User: The target is a DUF4197 domain-containing protein from Gammaproteobacteria: MSVNSMPRRAGLLAAVLGLTLAPAQAGWQDMLKGVLGGGGQDAGTETAVESAAGAPDAGAMTQAVLDALQVGVRRAVDTLGRQGGFLQDRAVRIPLPQELQTAESLLRRLGQDRYADAFIESMNRAAEQAVPQTTDILIDTIKGMSVSDARGIVQGGDDAATRYFQQHSSAQLAEVIRPIVSENMDRVGVTSRYKQFVSRAGFLESFVAEDTLDLDAYVTNRTLDGLFLKLAEEEKRIREQPVARTTEILKDVFGYFDR

The starting binder is a nanobody: QVQLQESGGGLVQPGGSLRLSCAASGFTFGDYYMSWVRQAPGEGREWVSYITDIGGITYYADSVKGRFTIARDNVKNTLYLLMDSLKSDDTAVYYCARTPEGLKPRYVDSPFYVWGQGTQVTVSS

Folding the sequences together gives this model.
């Protein structure tokens, strides 16, 4: 199926637990807690760690998690914000939405590749241009995040801090970032490229009309997926490569548990 | 064989709350957007909410915004809808749906949707 040909690497590498943090009522909070594994903290684990001389305390581990995310965000934004940062990276490249992939295939068979390519390029360019404008929002969100199980995150898998951040912030971030993505979509002419694509695909107007798609939401979702995927890659680098630990707290905490 | 099975519907008084669940099987649940869509008697299908495959991004119809909360658990392959402050207008069969990622929510006629069995929610005094 053409939908299955899309690289959805973010679903696995982003540790897609599919959790949302939309605020609601007490019942929702209980369900979210159960879905997240009940906040996940082993109440005794942090206490046991501090029995060793020189072991990082909970505050140091919290700061290391926050520093890792902040360093990772700046590097992810630098990577994704360059021309080609999305377009030329298969793991984050924004394809046409599933609903347009039959039309895409037809146009390519008819030698009209340039209309599909222009549309894809415009969505990826919009994401590339939007991402540098999101840096302060991402950093501020990280700085305001409460970390309830820092030891579990520090000693967790390659992307444990990224997954924690994603689970606690994605819905908020998508809402705040959407205007930035939309503005950049306007700037690069995504709607114009879409209209040209649909005009050439003419026979698809009956169920893929201009007013049926939510391209702003689609590009926003894909942009944020790419950010989290790259953040996970940077977190892995910090965990595996001492030279990637650019702050003293990163060296102290991850170096101590690096065995 | 994709299967979506809703539960948790029932009769509730105005102002009450319900929690709907949808158990998913037969596909990689975490790779797909999911929606709740409802159908009142004699009406067409009305999109209620959707949630992205990674679960961090949610969208709501204006008629339910602030009262309903969508959530998913990709470990348990389950979609949820927490409904609060229920009104008589919320009376409908509620469907869990595997959702195409690029369509505006009101276009629920797309052949890319995969539908559950539905669960009845009735709000009456």
């Amino acid at each position: 199926m053409s939908v299955n040909s899309m690289p959805r690497r973010a679903g696995l590498l982003a540790a897609v637990l599919g959790l949302t943090l939309a605020p609601a009522q007490a019942g929702w909070q209980d369900m979210l807690k159960g879905v997240l594994g009940g906040g996940g903290q082993d109440a005794g684990t942090e206490t046991a760690v501090e029995s060793a001389a020189g072991a990082p305390d909970a505050g140091a581990m919290t700061q290391a998690v926050l520093d890792a995310l902040q360093v990772g965000v700046r590097r992810a934004v630098d990577t994704l914000g360059r021309q080609g940062g999305f377009l030329q990276d298969r793991a984050v490249r924004i394809p046409l939405p599933q609903e347009l992939q039959t039309a895409e295939s037809l146009l390519r068979r008819l030698g009209q590749d340039r209309y599909a390519d222009a549309f894809i390029e415009s969505m990826n360019r919009a994401a590339e241009q939007a991402v540098p404008q999101t840096t302060d929002i991402l950093i501020d969100t990280i700085k305001g995040m409460s970390v309830s199980d820092a030891r579990g995150i520090v000693q967790g898998g390659d992307d444990a801090a990224t997954r924690y951040f994603q689970q606690h912030s994605s819905a908020q971030l998508a809402e705040v970032i959407r205007p930035i993505v939309s503005e950049n979509m306007d700037r690069v002419g995504v709607t114009s490229r879409y209209k040209q694509f649909v005009s050439r695909a003419g026979f698809l107007e009956s169920f893929v009309a201009e007013d049926t798609l939510d391209l702003d939401a689609y590009v926003t979702n894909r942009t944020l997926d790419g950010l989290f995927l790259k953040l996970a890659e940077e977190e892995k680098r910090i965990r595996e490569q001492p030279v990637a630990r650019t702050t003293e707290i990163l060296k102290d905490v991850f170096g101590y548990f690096d065995r | 064989q994709v299967q979506l099975q809703e539960s948790g519907g029932g009769l509730v008084q105005p102002g009450g709350s319900l929690r709907l669940s949808c158990a998913a099987s037969g596909f990689t649940f975490g790779d797909y957007y999911m929606s709740w869509v409802r159908q009142a008697p004699g009406e067409g299908r009305e999109w209620v909410s959707y949630i992205t495959d990674i679960g961090g991004i949610t969208y709501y119809a204006d008629s339910v915004k602030g009262r309903f909360t969508i959530a998913r658990d990709n470990v348990k392959n389950t979609l949820y809808l927490l409904m609060d402050s229920l009104k008589s207008d919320d009376t409908a069969v509620y469907y869990c749906a595997r959702t195409p990622e690029g369509l505006k929510p009101r276009y629920v006629d797309s052949p890319f949707y995969v539908w559950g069995q539905g669960t009845q929610v009735t709000v009456s005094s």

Where do they meet?

Reply: The site is largely helical. All structures and binding effects here are computed rather than measured, and numbering is sequential along each chain, without an antibody scheme. The binder's CDR3 lies against target E99 and the loop from D211 to D214. CDR1 and CDR2 meet the helical surface around target N221 and D225, while the framework touches target W28.

User: Does G102N/R106K make this a better or a worse binder?

Reply: A far worse one, by prediction. In CDR3, G102 hydrogen-bonds through its backbone to target E99 and D214, while R106 only grazes target D211. The variant cannot be placed reliably on the target, and neither swap can be blamed alone.

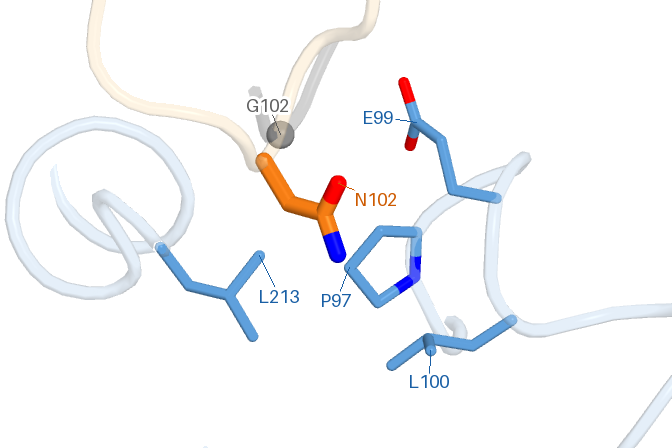
G102N near target P97, E99, L100 and L213, with the old side chain gray, the new one orange and target residues blue. Dashes in these pictures mark polar contacts in a single prediction; some don't hold up in repeat predictions, and the text doesn't count them.

User: What is your best estimate: does Y107A strengthen, weaken or preserve binding?

Reply: Roughly preserves it, by this estimate. Trimming this CDR3 ring removes a hydrogen bond to target D211 and packing against D211 and T212. The binder resettles, and among other changes its Y33 loses a hydrogen bond to target N221 while its D53 gains a salt bridge with target R222. These may balance out. The starting design remains the template.

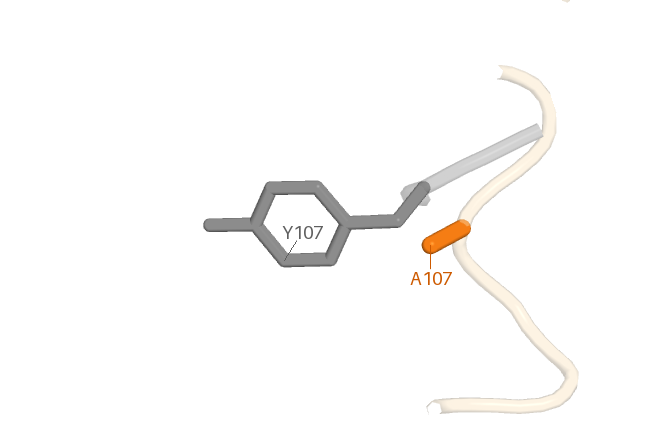
Y107A, with the old binder laid onto the new pose and no target residue close enough to draw.

User: What consequence does E101Q have?

Reply: Predicted binding becomes stronger, and this variant becomes the template. The CDR3 residue gives up its salt bridge with target R222, keeps its backbone hydrogen bond to E99 and contact with Y218, and now rests against Q98. A neutral amide may suit the neighborhood of acidic target E99 better than another negative charge.

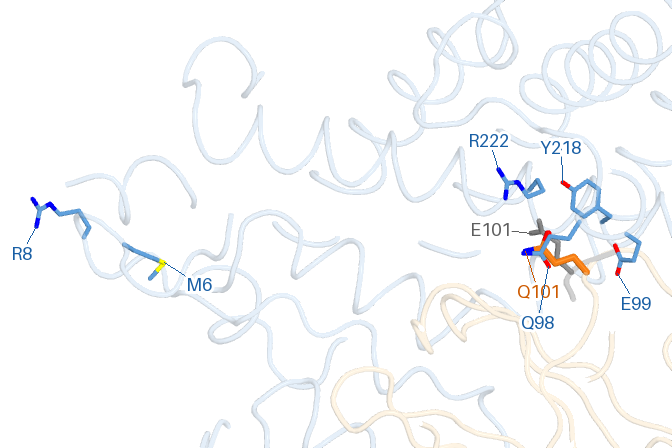
E101Q among target Q98, E99, Y218 and R222.

User: Is Y50L a gain-of-affinity swap?

Reply: No, it reduces predicted affinity. Y50 in CDR2 only brushes target A217 and N221, but leucine holds no lasting contact, and as the pose moves, binder K104 stops packing against target D211. The ring may help set the binder's orientation.

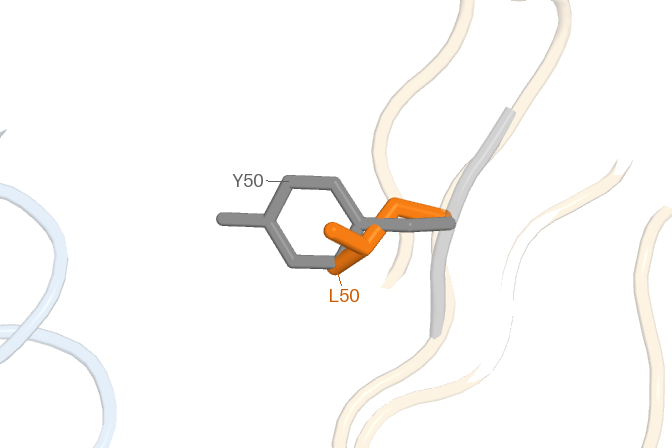
Y50L, with the old binder laid onto the new pose and no target residue close enough to draw.

User: Would Y50R/I57N give a better or a worse binder?

Reply: A much worse one is predicted, with no dependable pose. In CDR2, I57 lies against target N221 and L224, and Y50 skims A217 and N221. Polar replacements may spoil that packing, though the two effects cannot be separated.

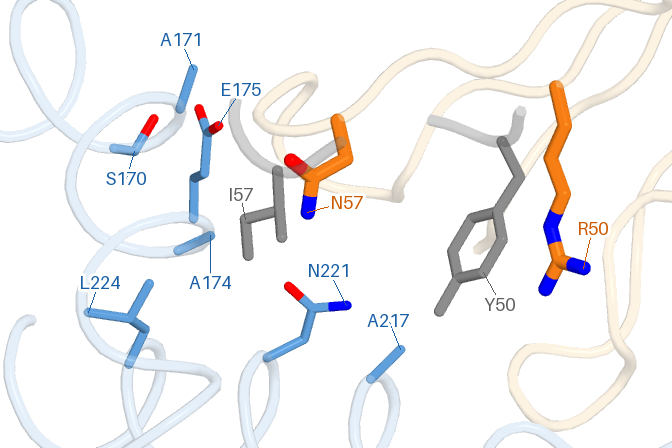
Y50R/I57N near target A174, A217, N221 and L224.

User: Do you expect F112W to strengthen, weaken or preserve binding?

Reply: It is expected to preserve it. The larger CDR3 ring stays against target E99 and reaches F207. In the adjusted pose, binder K104 gains a salt bridge with target D211, but binder L103 leaves target L213. The added contacts bring no clear advantage, so the template stays.

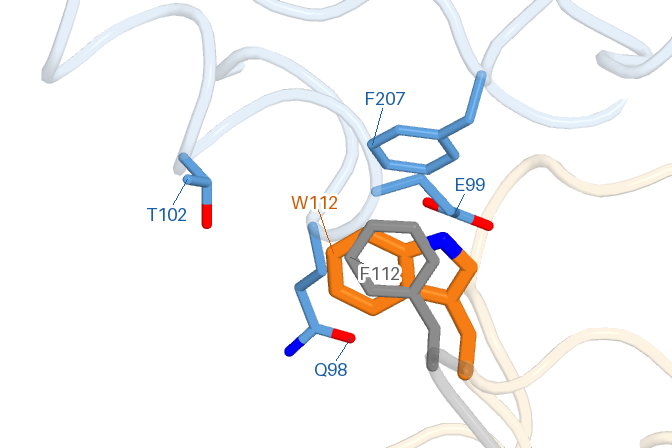
F112W with target Q98, E99, T102 and F207.

User: What does G56L do to binding?

Reply: Computed binding becomes far weaker. G56 in CDR2 lightly touches target S170 and A171, and with leucine there is no trustworthy pose to inspect. A large, greasy side chain may fit this spot poorly.

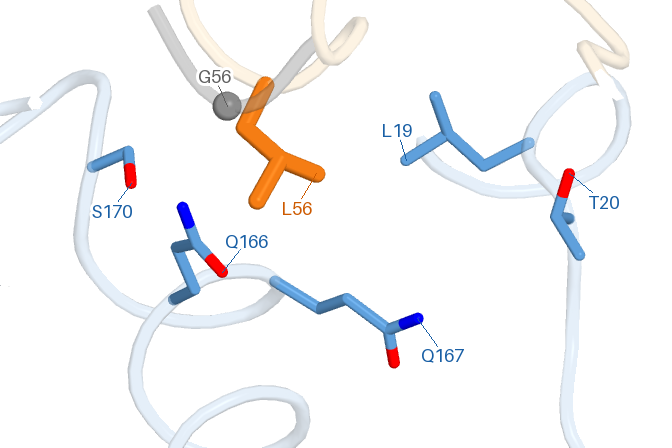
G56L near target Q166, Q167 and S170.

User: Does K104Q raise affinity?

Reply: No, modelled affinity falls. K104 in CDR3 runs along the target loop from D211 to D214, hydrogen-bonding to the backbones of D211 and T212. Glutamine retains only packing against target D214. Lysine's length and positive charge probably suit this acidic loop.

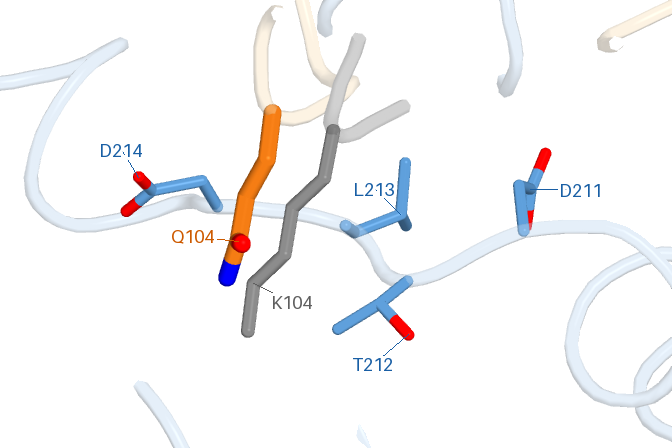
K104Q beside target D211, T212, L213 and D214.

User: Is the binder better or worse with Y32L?

Reply: Far worse, according to the prediction. Both residues at this CDR1 position make only glancing contact with target Q98. The pose moves, but the contacts do not explain so large a loss.

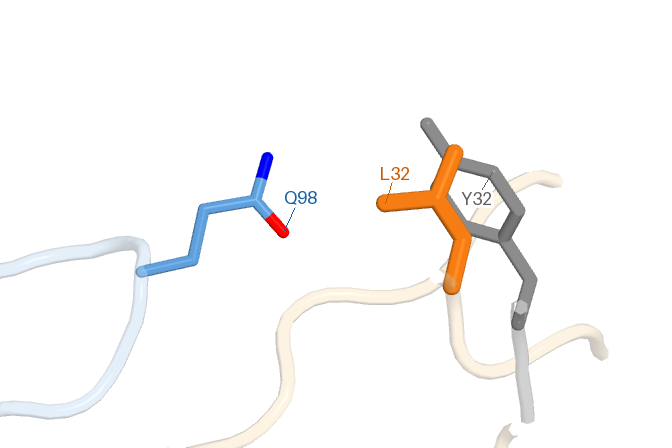
Y32L beside target Q98.

User: By your estimate, does G102F strengthen, weaken or preserve binding?

Reply: Strengthens it greatly, by prediction, so G102F joins E101Q in the template. This CDR3 position keeps its backbone hydrogen bond with target D214 and loses the one to E99, while the new ring nestles among target P97, E99, L100, Y194, V208 and L213. It likely fills a mostly hydrophobic pocket that glycine leaves empty. The pose also adjusts: binder D53 gains a salt bridge with target R222, and binder L103 and K104 shed some packing.

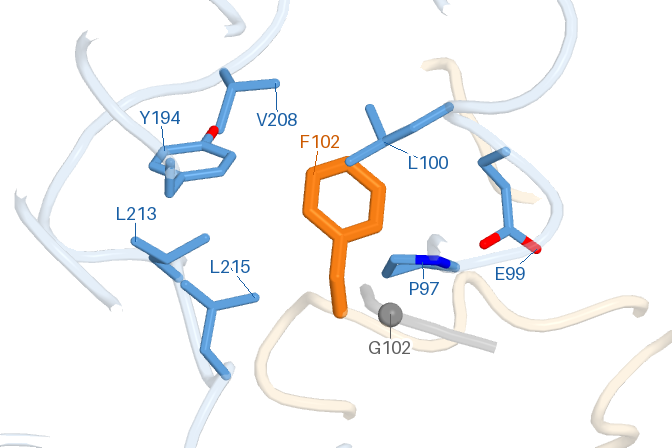
G102F among target P97, L100, Y194, V208 and L213.

User: What effect does F102I have?

Reply: Predicted binding becomes weaker. Isoleucine occupies the same area, reaching target L215 and Y218 and restoring the backbone hydrogen bond to E99, but it misses L100 and Y194. A broad aromatic ring seems to fill the pocket better than a shorter, branched chain.

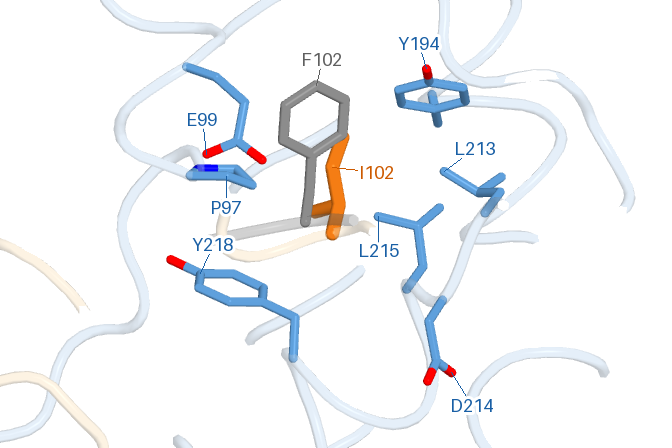
F102I among target P97, Y194, L213, L215 and Y218.

User: Is there an affinity gain from T99A?

Reply: No, computed affinity is about unchanged. At this CDR3 position, threonine and alanine alike scarcely reach target E99, so the hydroxyl appears to add little. The template keeps T99.

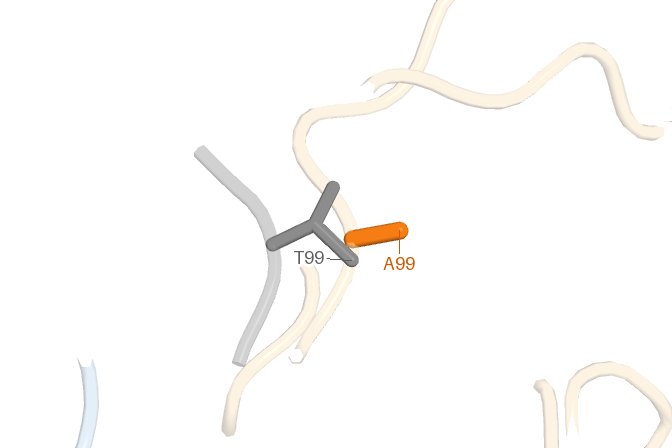
T99A, with no target residue close enough to draw.

User: Does D31W turn this into a better or a worse binder?

Reply: Neither; predicted binding stays comparable. Tryptophan in CDR1 leans on target Q98, which aspartate hardly reaches, but the pose changes and binder Y33 loses its hydrogen bond to target N221. The loss may cancel the gain, and the swap is not kept.

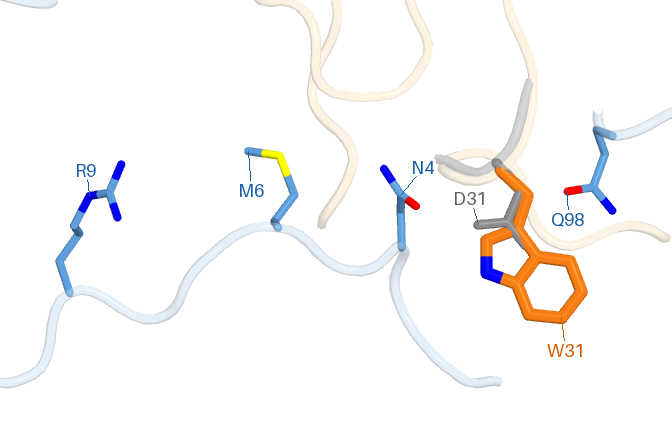
D31W near target N4, M6, R9 and Q98.

User: Would G55S/R106E strengthen, weaken or preserve binding?

Reply: Strengthen it, as modelled, and both swaps enter the template. G55 in CDR2 has no persistent target contact. Serine makes backbone hydrogen bonds to target Q166 and D225, adds a side-chain bond to D225 and sits against F228. Position 106 in CDR3 has no stable contact before or after. The serine's bonds are a plausible explanation, but neither swap is tested alone.

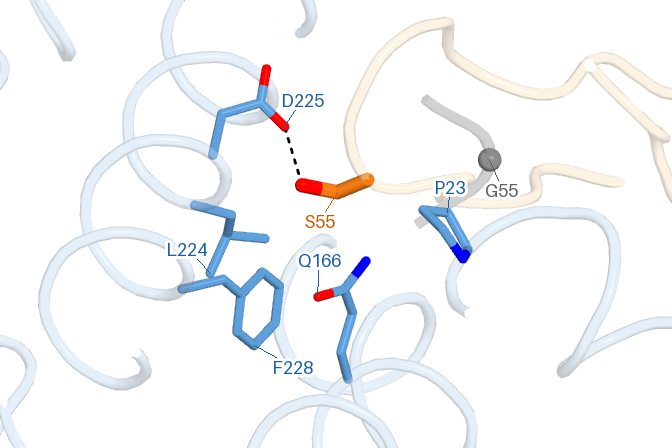
G55S near target Q166, D225 and F228, with the old binder laid onto the new pose.

User: What follows from G56T/Y107S?

Reply: Predicted binding is essentially unchanged, and the template stands. Threonine in CDR2 grazes target Q166 as well as S170, and serine in CDR3 keeps tyrosine's contact with target T212, though binder F102 loses touch with target L213. Position 56 apparently accepts a modest polar side chain in this setting.

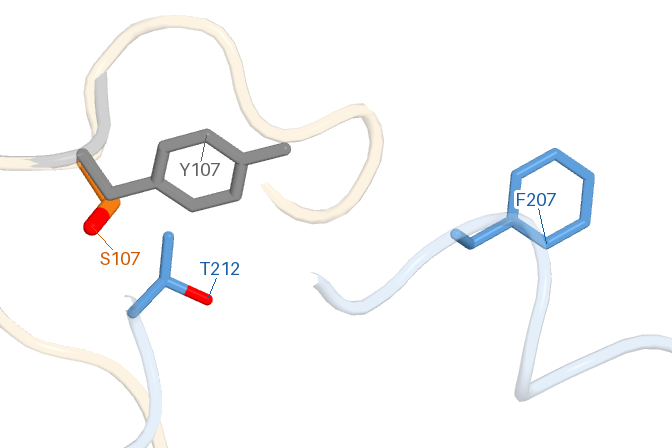
Y107S beside target F207 and T212.

User: Is F102Y/Y107F a gain-of-affinity variant?

Reply: No, expected affinity stays about level, so neither CDR3 swap is kept. Y102 still meets target P97, L100, Y194 and L213 and keeps the backbone bond with D214, trading E99 and V208 for L215. F107 rests on target T212 as tyrosine does. This fits a pocket that accepts either aromatic ring.

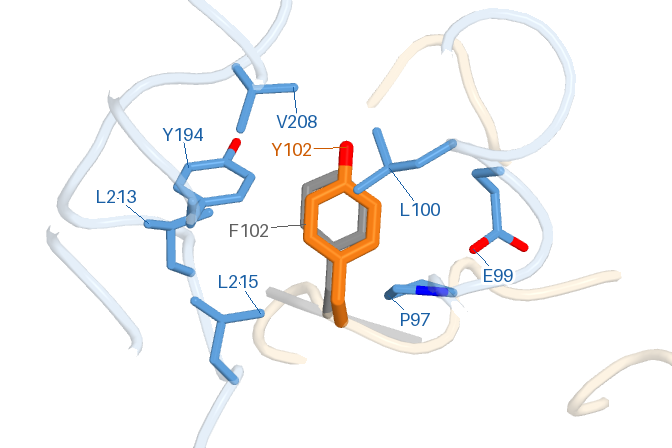
F102Y among target P97, L100, Y194, L213 and L215.

User: Does Y33F/F112R make a better or a worse binder?

Reply: A worse one, by prediction. Without its hydroxyl, CDR1 residue 33 loses the hydrogen bond to target N221 and lies against R222. In CDR3, R112 keeps contact with target E99 but exchanges packing on V208 for a hydrogen bond to the S206 backbone. Binder F102, L103 and P111 also lose contact with target Y194, L213 and F207, respectively. Either swap could be responsible.

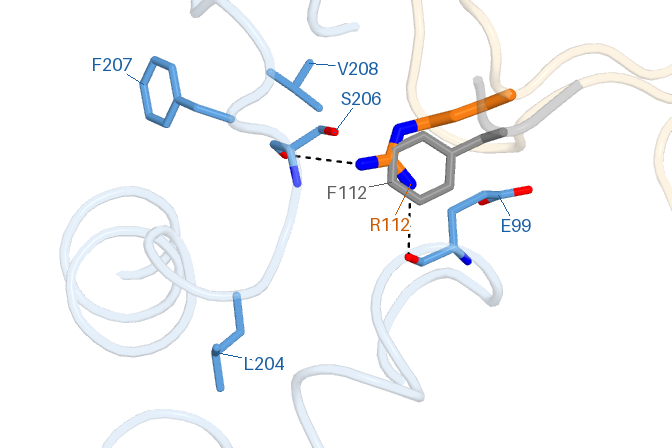
F112R near target E99, S206, F207 and V208.

User: Which design comes out best overall?

Reply: The template carrying G55S/E101Q/G102F/R106E. It is predicted to bind far better than the start, and its interface is modelled with confidence.

Its sequence is: QVQLQESGGGLVQPGGSLRLSCAASGFTFGDYYMSWVRQAPGEGREWVSYITDISGITYYADSVKGRFTIARDNVKNTLYLLMDSLKSDDTAVYYCARTPQFLKPEYVDSPFYVWGQGTQVTVSS

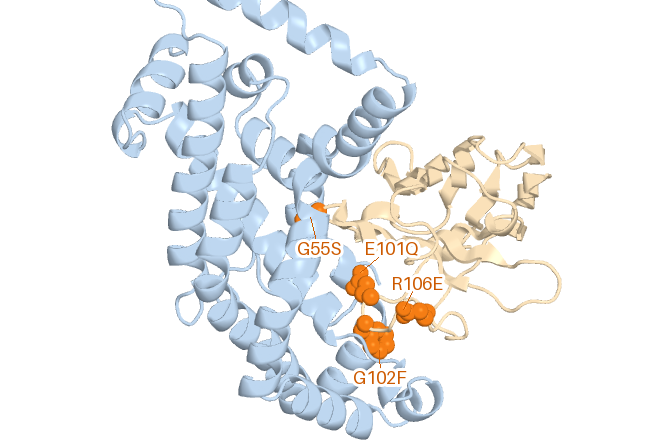
The whole final complex, with the target pale blue, the binder pale orange and side chains that differ from the start as orange spheres.

User: What does this target want from a binder?

Reply: The predictions favor an aromatic ring at binder position 102, reaching L100 and Y194 in the target's hydrophobic pocket. Beside it, they favor neutral glutamine over glutamate at 101, and lysine at 104 along the target's acidic loop. S55, a small hydrogen-bonding residue facing target D225, is favored in combination with E106.

The best model also keeps binder Y33 and Y59 hydrogen-bonded to target N221, and binder I57 against target L224, although no variant isolates their contributions. Binder positions 31, 99, 107 and 112 tolerate some change without a predicted gain.

The predictions argue against leucine at binder position 56, and against replacing the binder's Y32 or Y50 with leucine, however lightly those rings touch the target. They also disfavor the pairs G102N/R106K, Y50R/I57N and Y33F/F112R, each of which puts a polar or charged side chain where the best design has hydrophobic packing.